The starting design is a 70-residue minibinder set against a DUF4364 domain-containing protein from an unclassified Thermococcus. Every structure here is a model, and every gain, loss or tie in binding is a computed estimate rather than a measurement.

Target: MGYLSLTHDQQALLYLLHAYTGDSRGEFLWVKELHLNALIYYLITQGVFKEYDYAPSLITFHGIKMYAKISQEALWDLERFRRIGMVQKLKLSNKYYDDVGAYRLHNGISKISVLVSDEVIEEVENAITCGGGYLTVTITEHKKKSRTVLDAYLKCPNGKRMRINFFDVKRVEYSSKTYLPGGL

Starting design: MSKNEAYAYLKDGKYIAIYDKEGKQIAEFLYKAFIDTIKPDEEYVPVIADIDGKKFKFKVYKDGRILLLN

In silico complex, binder last:
């Protein structure tokens, strides 16, 4: 037993994983990396994450290359959590797909409430709860003129969905921040 | 017939479960996520799963069989 001093955002990130992978065994034992990044983006826009920010990063999804609003701070914390045994990372591949990444809270975490304050739990729960369950990310592709583009939605268990601007990268939306190294 | 240190099967019709040789569950995946990727003219999809550097190689069949190749 040691005292792990977690920032507000680190607590919120751990709780987010707990909500979708820890005791929630329904649809997701692992949360896919791109879908997790979309949830992180959403929680930044909702003010749940206080210090994390996002910037355009090039991603590839089913052969489609697009910019998405990725938080490097959140990714750094996920890797830190992985190194200390709080988070697990899965990489899946087969002969058709390379390197689909996914995360989960480590199975050995017995009491999330020891690590995450009630205030943080409430903030995350309020942001992700809809219709008696949790919002889920859906990523869809569609044609726009002669090119294929991606959209991201949050789907409520009651069937309603809300589009989020996860892939809506424009020149004016580019941050002046420089993410060196690994700002790809 | 191969003697693997680990084994796998479809648990509760829903989860691909991997166990070590002592019978402890060490990994679990949603079966549906894999069968949705199997092409119409194929009966299985081969998968490599890497969990923090530990690799599991297996085949996921449309009929529910899981063949661990480790």
């Amino acid at each position: 037993m040691g005292y792990l001093s977690l920032t507000h955002d680190q607590q919120a990130l751990l709780y987010l994983l707990h909500a979708y992978t820890g005791d929630s065994r329904g649809e997701f034992l692992w949360v896919k990396e791109l879908h997790l990044n979309a949830l992180i983006y959403y929680l930044i826009t909702q003010g749940v994450f206080k210090e994390y920010d996002y910037a355009p990063s090039l991603i590839t999804f089913h052969g489609i290359k697009m910019y998405a609003k990725i938080s490097q701070e959140a990714l750094w914390d996920l890797e830190r959590f992985r190194r200390i045994g709080m988070v697990q990372k899965l990489k899946l591949s087969n002969k058709y797909y390379d390197d689909v990444g996914a995360y989960r809270l480590h199975n050995g975490i017995s009491k999330i409430s020891v690590l995450v304050s009630d205030e943080v739990i409430e903030e995350v729960e309020n942001a992700i709860t809809c219709g008696g369950g949790y919002l889920t990310v859906t990523i869809t592709e569609h044609k726009k003129k002669s090119r294929t583009v991606l959209d991201a939605y949050l789907k409520c268990p009651n069937g309603k969905r809300m589009r989020i601007n996860f892939f809506d990268v424009k020149r004016v939306e580019y941050s002046s921040k420089t993410y060196l190294p690994g700002g790809l | 017939m191969s003697k693997n240190e680990a084994y796998a099967y479809l648990k509760d019709g829903k989860y691909i479960a991997i166990y070590d040789k002592e019978g402890k569950q060490i990994a679990e995946f949603l079966y549906k996520a894999f069968i949705d990727t199997i092409k119409p003219d194929e009966e299985y999809v081969p998968v490599i799963a890497d969990i923090d550097g530990k690799k599991f190689k297996f085949k996921v069949y449309k009929d529910g069989r899981i063949l661990l190749l480790n």

The binder lays its fourth strand alongside a target strand, with backbone hydrogen bonds from I48, D50 and D52 to the target's S93, K91 and K89. Binder F29, F34 and I51 cover a hydrophobic patch formed by the target's W30, L90 and L92. Salt bridges flank the pairing, from binder D52 to target R82 and from binder E42 to target K95. Mutations are always in the binder, and each round builds on the current lead, the best design so far.

## Round 1: positions 27 and 33

A27→E in the third strand and A33→D in the helix replace alanines that have no steady contact with the target. The pair is predicted to strengthen binding and becomes the current lead. E27 forms a salt bridge with target R104, and D33 forms one with target K32. Both acids seem to supply partners for nearby positive charges, though their separate shares are unknown.

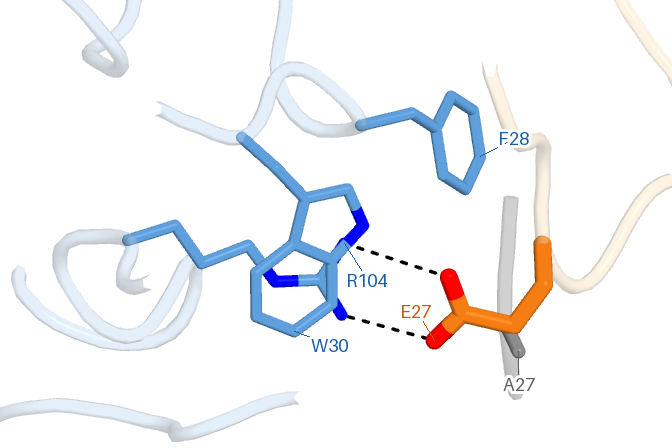
A27→E beside target F28, W30 and R104, with the old side chain in gray, the new one in orange and target residues in blue. Each close-up shows one of several predicted models, with close polar atoms joined by dashes; the description keeps to bonds found in a majority of the models.

## Round 2: positions 47 and 52

V47→I enlarges a strand residue that grazes target S93 and N94. D52→Y replaces the loop residue that bridges to target R82 and hydrogen-bonds to K89. Predicted binding weakens sharply, and the model finds no reliable placement. Tyrosine cannot keep the salt bridge, a plausible cause.

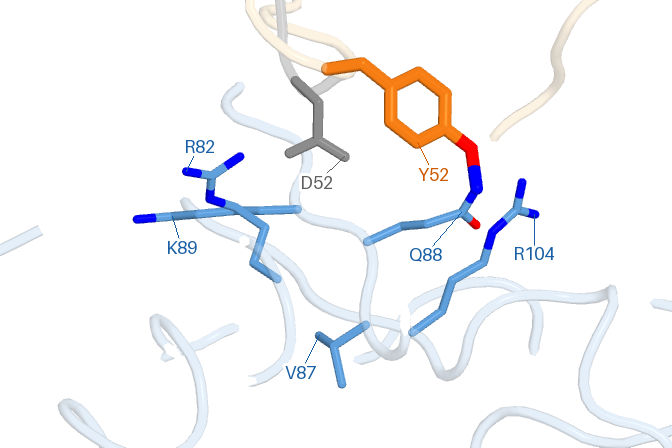
D52→Y near target R82, Q88 and K89.

## Round 3: positions 25, 49 and 50

Q25→I changes a loop residue brushing target F28. A49→Y and D50→Y sit in the pairing strand, where A49 lightly touches target L90 through L92 and D50 bonds to the K91 backbone. The trio is predicted to weaken binding greatly, leaving the docking uncertain. Two large rings may crowd the paired strands.

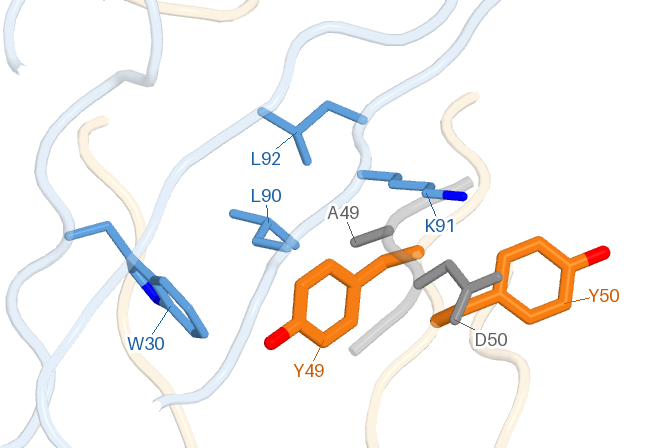
A49→Y and D50→Y overlaid on the lead's pose, with target W30, L90, K91 and L92.

## Round 4: positions 33 and 39

D33→E lengthens the acid paired with target K32, while K39→E reverses the charge of a loop residue resting on target Y96. Binding is predicted to weaken heavily, with no dependable complex. Keeping the negative charge at 33 is not enough here, although either mutation could be responsible.

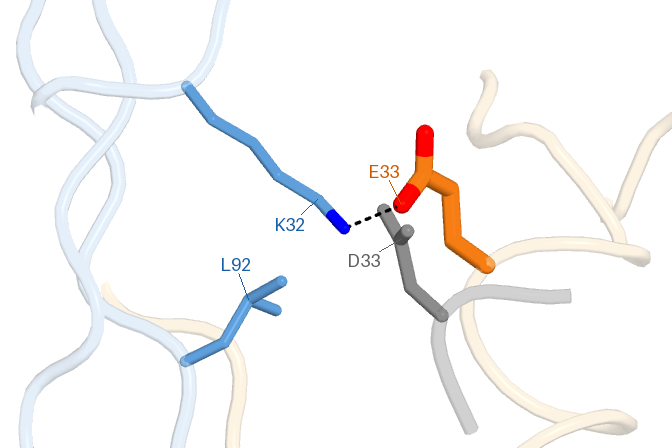
D33→E with target K32 and L92.

## Round 5: positions 28, 33 and 42

E28→R alters a strand residue that now lies against target F28. D33→A removes the partner of target K32, and E42→N replaces a loop residue bound to target K95 and Y96. The model predicts much weaker binding and cannot settle on a pose. Removing three acids and adding an arginine probably suits this lysine-rich surface poorly.

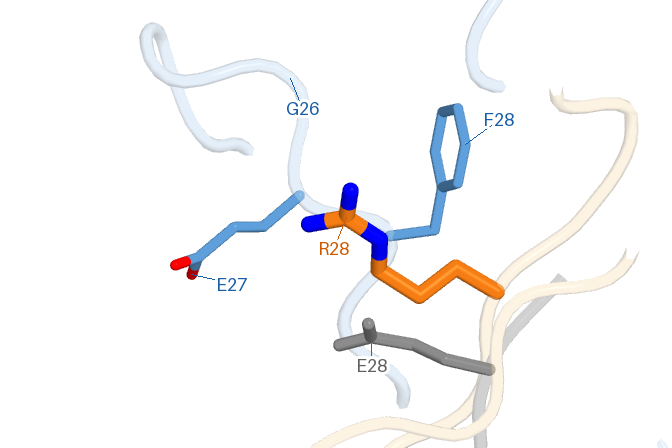
E28→R beside target G26, E27 and F28.

## Round 6: positions 28 and 46

E28→Q neutralizes the residue against target F28, and P46→V replaces a fourth-strand proline that skims target S93 through K95. Together they are predicted to strengthen binding, and both enter the current lead. Q28 stays on F28 and makes a backbone hydrogen bond to target W30, while V46 touches as lightly as proline did. The gain could come from that bond, or from valine's greater liking for strands.

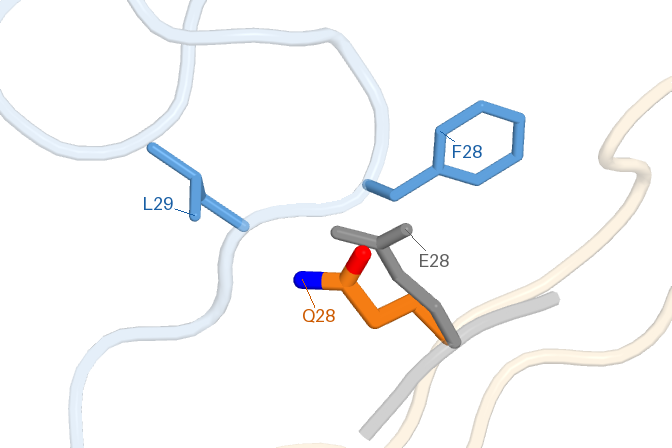
E28→Q next to target F28 and L29.

## Round 7: positions 45 and 50

V45→A trims a strand residue nestled against target N94 and Y96, and D50→E extends the one paired with target K91. This is predicted to weaken binding, so the lead stands. A45 hardly reaches N94, while E50 keeps its backbone bond. Binder I51 gains contact with target L90 and binder D52 bonds to Q88, but D52 loses its packing on R82 and its hydrogen bonds to K89. The pairing seems to loosen at both ends.

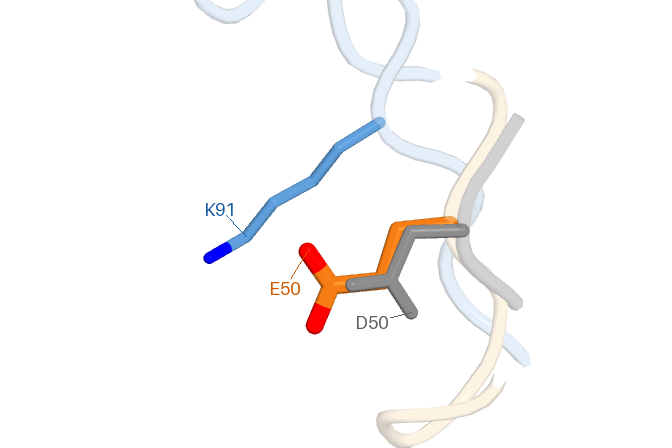
D50→E opposite target K91.

## Round 8: positions 29 and 30

F29→Y adds a hydroxyl to the ring on target L90, and L30→A shortens its strand neighbor, which lies against target W30 and K32. A steep weakening of binding is predicted, with no trustworthy arrangement of the chains. Burying a hydroxyl could be costly, as could losing the leucine's packing.

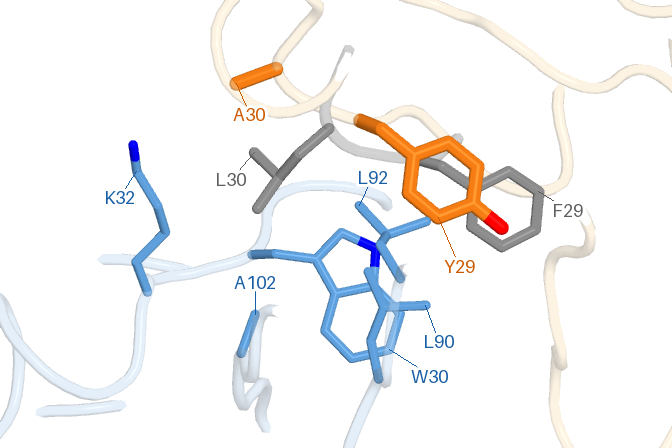
F29→Y and L30→A overlaid on the lead's pose, with target W30, K32, L90 and L92.

## Round 9: positions 27 and 28

E27→A and Q28→E restore the starting residues where the lead meets target R104, F28 and W30. The reversal is predicted to weaken binding substantially. A27 has no lasting contact, whereas E28 keeps glutamine's contacts and adds a hydrogen bond to the F28 backbone. Binder Q25 slips off target F28, and binder I51 trades target Q88 for L90. The missing R104 salt bridge is the likeliest cause.

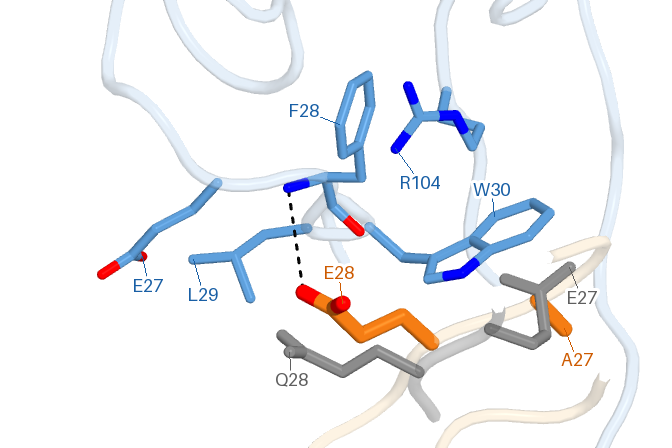
E27→A and Q28→E among target F28, W30 and R104.

## Round 10: positions 27, 34 and 50

E27→D shortens the partner of target R104. F34→H changes a helix residue spanning target L92 through N94 and Y97, and D50→Y changes the strand residue opposite target K91. Modelled binding is far weaker, and no clear pose emerges. Aspartate may fall short of the arginine, and histidine may be too polar for its site, but Y50 also appeared in round 3's loss.

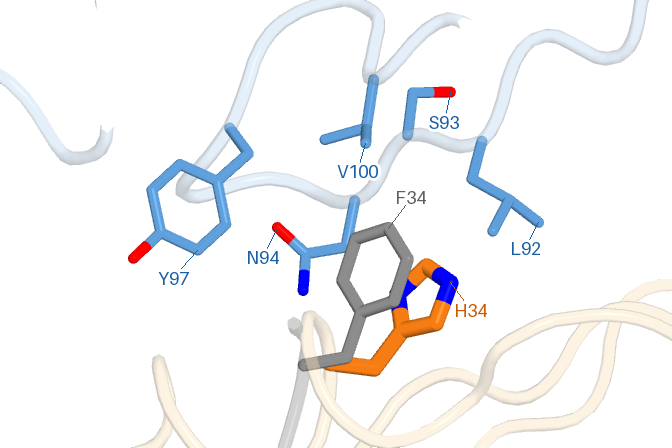
F34→H overlaid on the lead's pose, with target L92, N94, Y97 and V100.

## Round 11: positions 28, 29 and 50

Q28→I, F29→M and D50→N alter strand residues that meet target F28 and W30, L90, and K91, respectively. They are predicted to weaken binding severely, and the binder's position becomes doubtful. Flexible methionine may cover L90 less well than a flat ring, and asparagine removes a negative charge near a lysine.

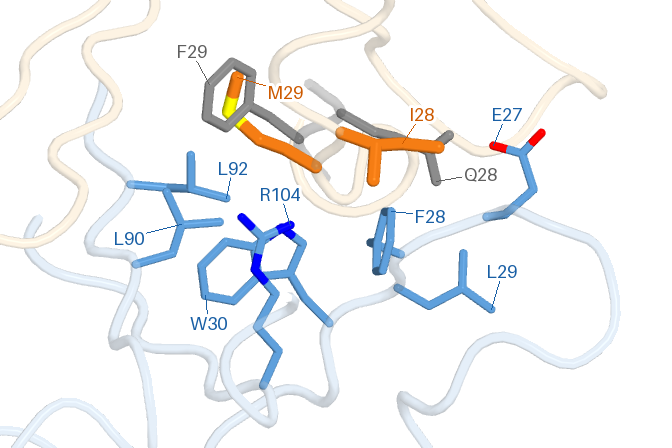
Q28→I and F29→M with target F28, W30, L90 and L92.

## Round 12: positions 26 and 52

I26→V shrinks a strand residue just touching target F28, while D52→S replaces the aspartate holding target R82 and K89. The prediction is a major weakening of binding, without a convincing docked structure. Both a large and a small replacement for D52 have now accompanied big losses, which suggests that its carboxylate matters.

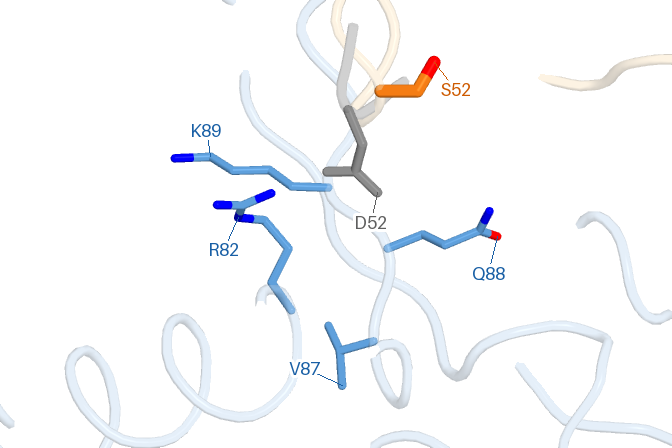
D52→S overlaid on the lead's pose, with target R82, Q88 and K89.

## Round 13: positions 27, 34 and 51

E27→M replaces the acid facing target R104, and F34→L replaces the ring over target L92 and Y97. I51→Y enlarges a strand residue against target W30 and Q88. Binding is predicted to weaken by a wide margin. M27 finds target L90 and Y51 adds a hydrogen bond to Q88, but L34 only grazes Y97 and binder D52 stops packing against R82. The new contacts apparently cannot repay the lost salt bridge and aromatic packing.

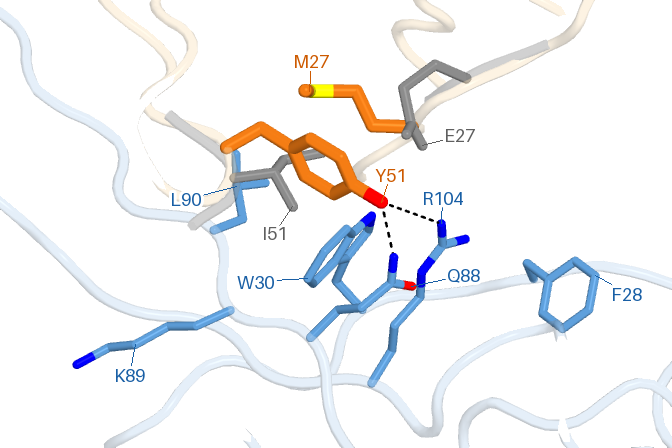
E27→M and I51→Y near target W30, Q88, L90 and R104.

## Round 14: positions 6, 37 and 48

A6→Q changes a loop residue with no regular target contact. T37→F replaces a helix residue that hydrogen-bonds to target N94 and leans on Y96 and Y97, and I48→V trims the strand residue paired with target S93. The combination is predicted to strengthen binding, and all three carry forward. F37 gives up the hydrogen bond but packs against N94, Y97 and V100, while binder D33 settles against target K32. Since Q6 makes no contact and V48 keeps the same backbone bond, the ring's reach to V100 is the most apparent explanation, though it is not tested alone.

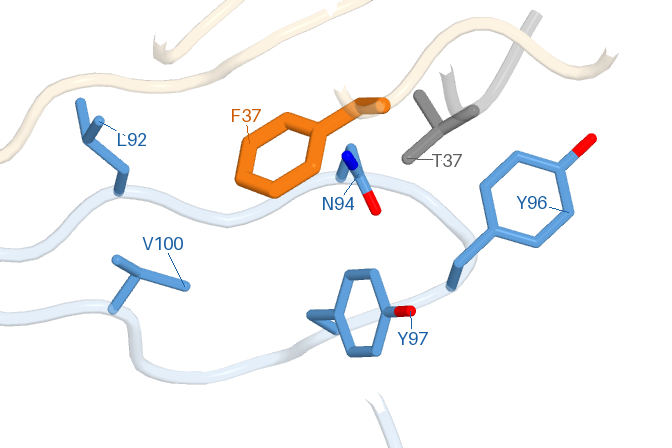
T37→F among target N94, Y96, Y97 and V100.

## Round 15: positions 5 and 36

E5→G in a loop and D36→R in the helix change residues that do not consistently touch the target. Predicted binding is essentially unchanged, and neither is kept. R36 forms a salt bridge with target D99 and both packs against and hydrogen-bonds to H62. However, binder F37 leaves target V100 and binder D33 loses its packing on K32, so the gains and losses may cancel.

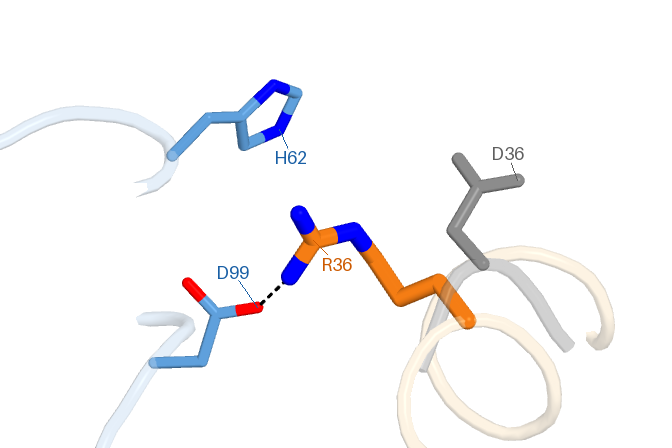
D36→R with target H62 and D99.

## Round 16: positions 48 and 50

V48→I and D50→S change the strand residues paired with target S93 and K91. They are predicted to weaken binding considerably. Both backbone bonds survive, so the contacts do not explain the drop. Earlier leads carried I48, which puts more suspicion on serine.

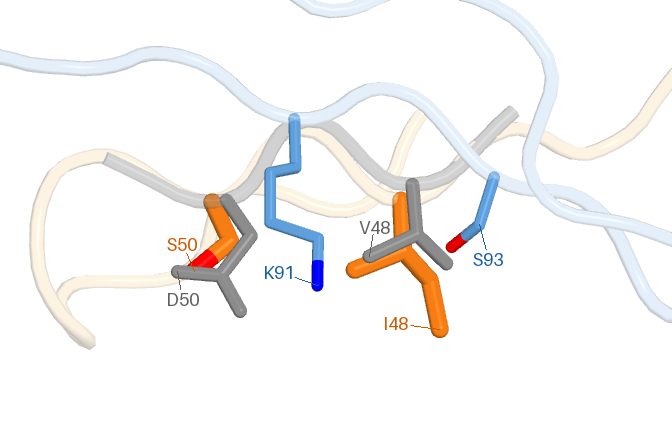
V48→I and D50→S opposite target K91 and S93.

## Round 17: positions 33 and 45

D33→N neutralizes the helix residue bridging to target K32, and V45→E puts an acid where valine rests on target N94. Computed binding weakens drastically, with no well-defined complex. Asparagine cannot form the salt bridge, and glutamate may fit poorly in valine's place.

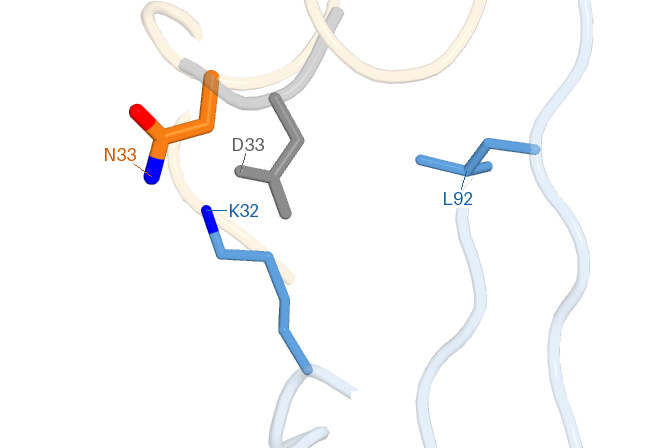
D33→N overlaid on the lead's pose, with target K32 and L92.

## Round 18: positions 30, 51 and 67

L30→E and L67→I change strand residues with no steady target contact in this lead, and I51→V shortens the one against target W30 and Q88. Binding is predicted to stay about the same, so the lead remains. V51 keeps both contacts, and I67 makes none. E30 forms a salt bridge with target K32 as binder D33 loses its packing there, so a second acid for the same lysine may add little.

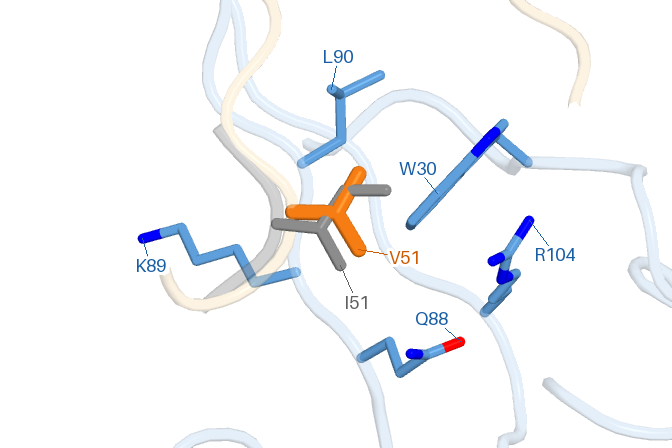
I51→V near target W30, Q88 and L90.

## The resulting design

The best design overall comes from round 14 and carries A6→Q, A27→E, E28→Q, A33→D, T37→F, P46→V and I48→V. It is predicted to bind far more strongly than the start, with a confidently modelled interface.

Final design: MSKNEQYAYLKDGKYIAIYDKEGKQIEQFLYKDFIDFIKPDEEYVVVVADIDGKKFKFKVYKDGRILLLN

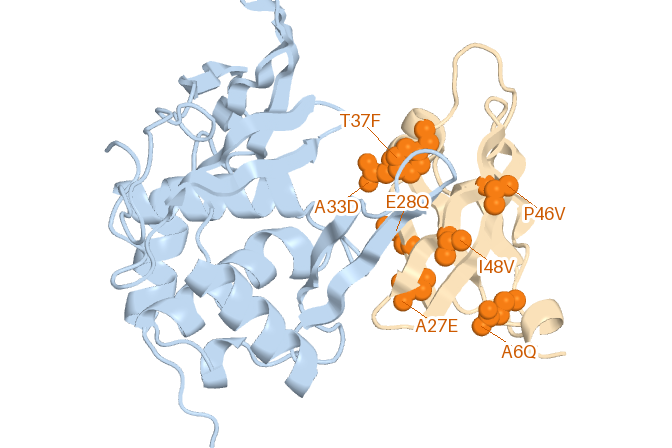
The final complex, with the target in pale blue, the binder in pale orange and side chains that differ from the start as orange spheres.

## What this target wants

The predictions favor a binder strand whose positions 48, 50 and 52 pair with the target's S93, K91 and K89 backbone. Compact side chains suit it: valine at 45 through 48, alanine at 49, and isoleucine or valine at 51. Aspartate is favored at 50, where every replacement accompanied a predicted loss, although its only clear contact uses the backbone.

Around that strand, the models favor acids facing the target's positive charges: E27 for R104, D33 for K32, E42 for K95 and D52 for R82. Neutral glutamine suits binder position 28, against target F28. Phenylalanines suit the hydrophobic surface, with binder F29 on target L90, F34 on L92, and F37 on Y97 and V100.

The predictions argue against removing or resizing those acids, putting bulky rings in the pairing strand, and making F29 or F34 smaller or more polar. Extra salt bridges bring no predicted gain when they come with lost packing. Because the mutations always came in groups, these preferences are patterns across rounds, and no single residue's effect is established.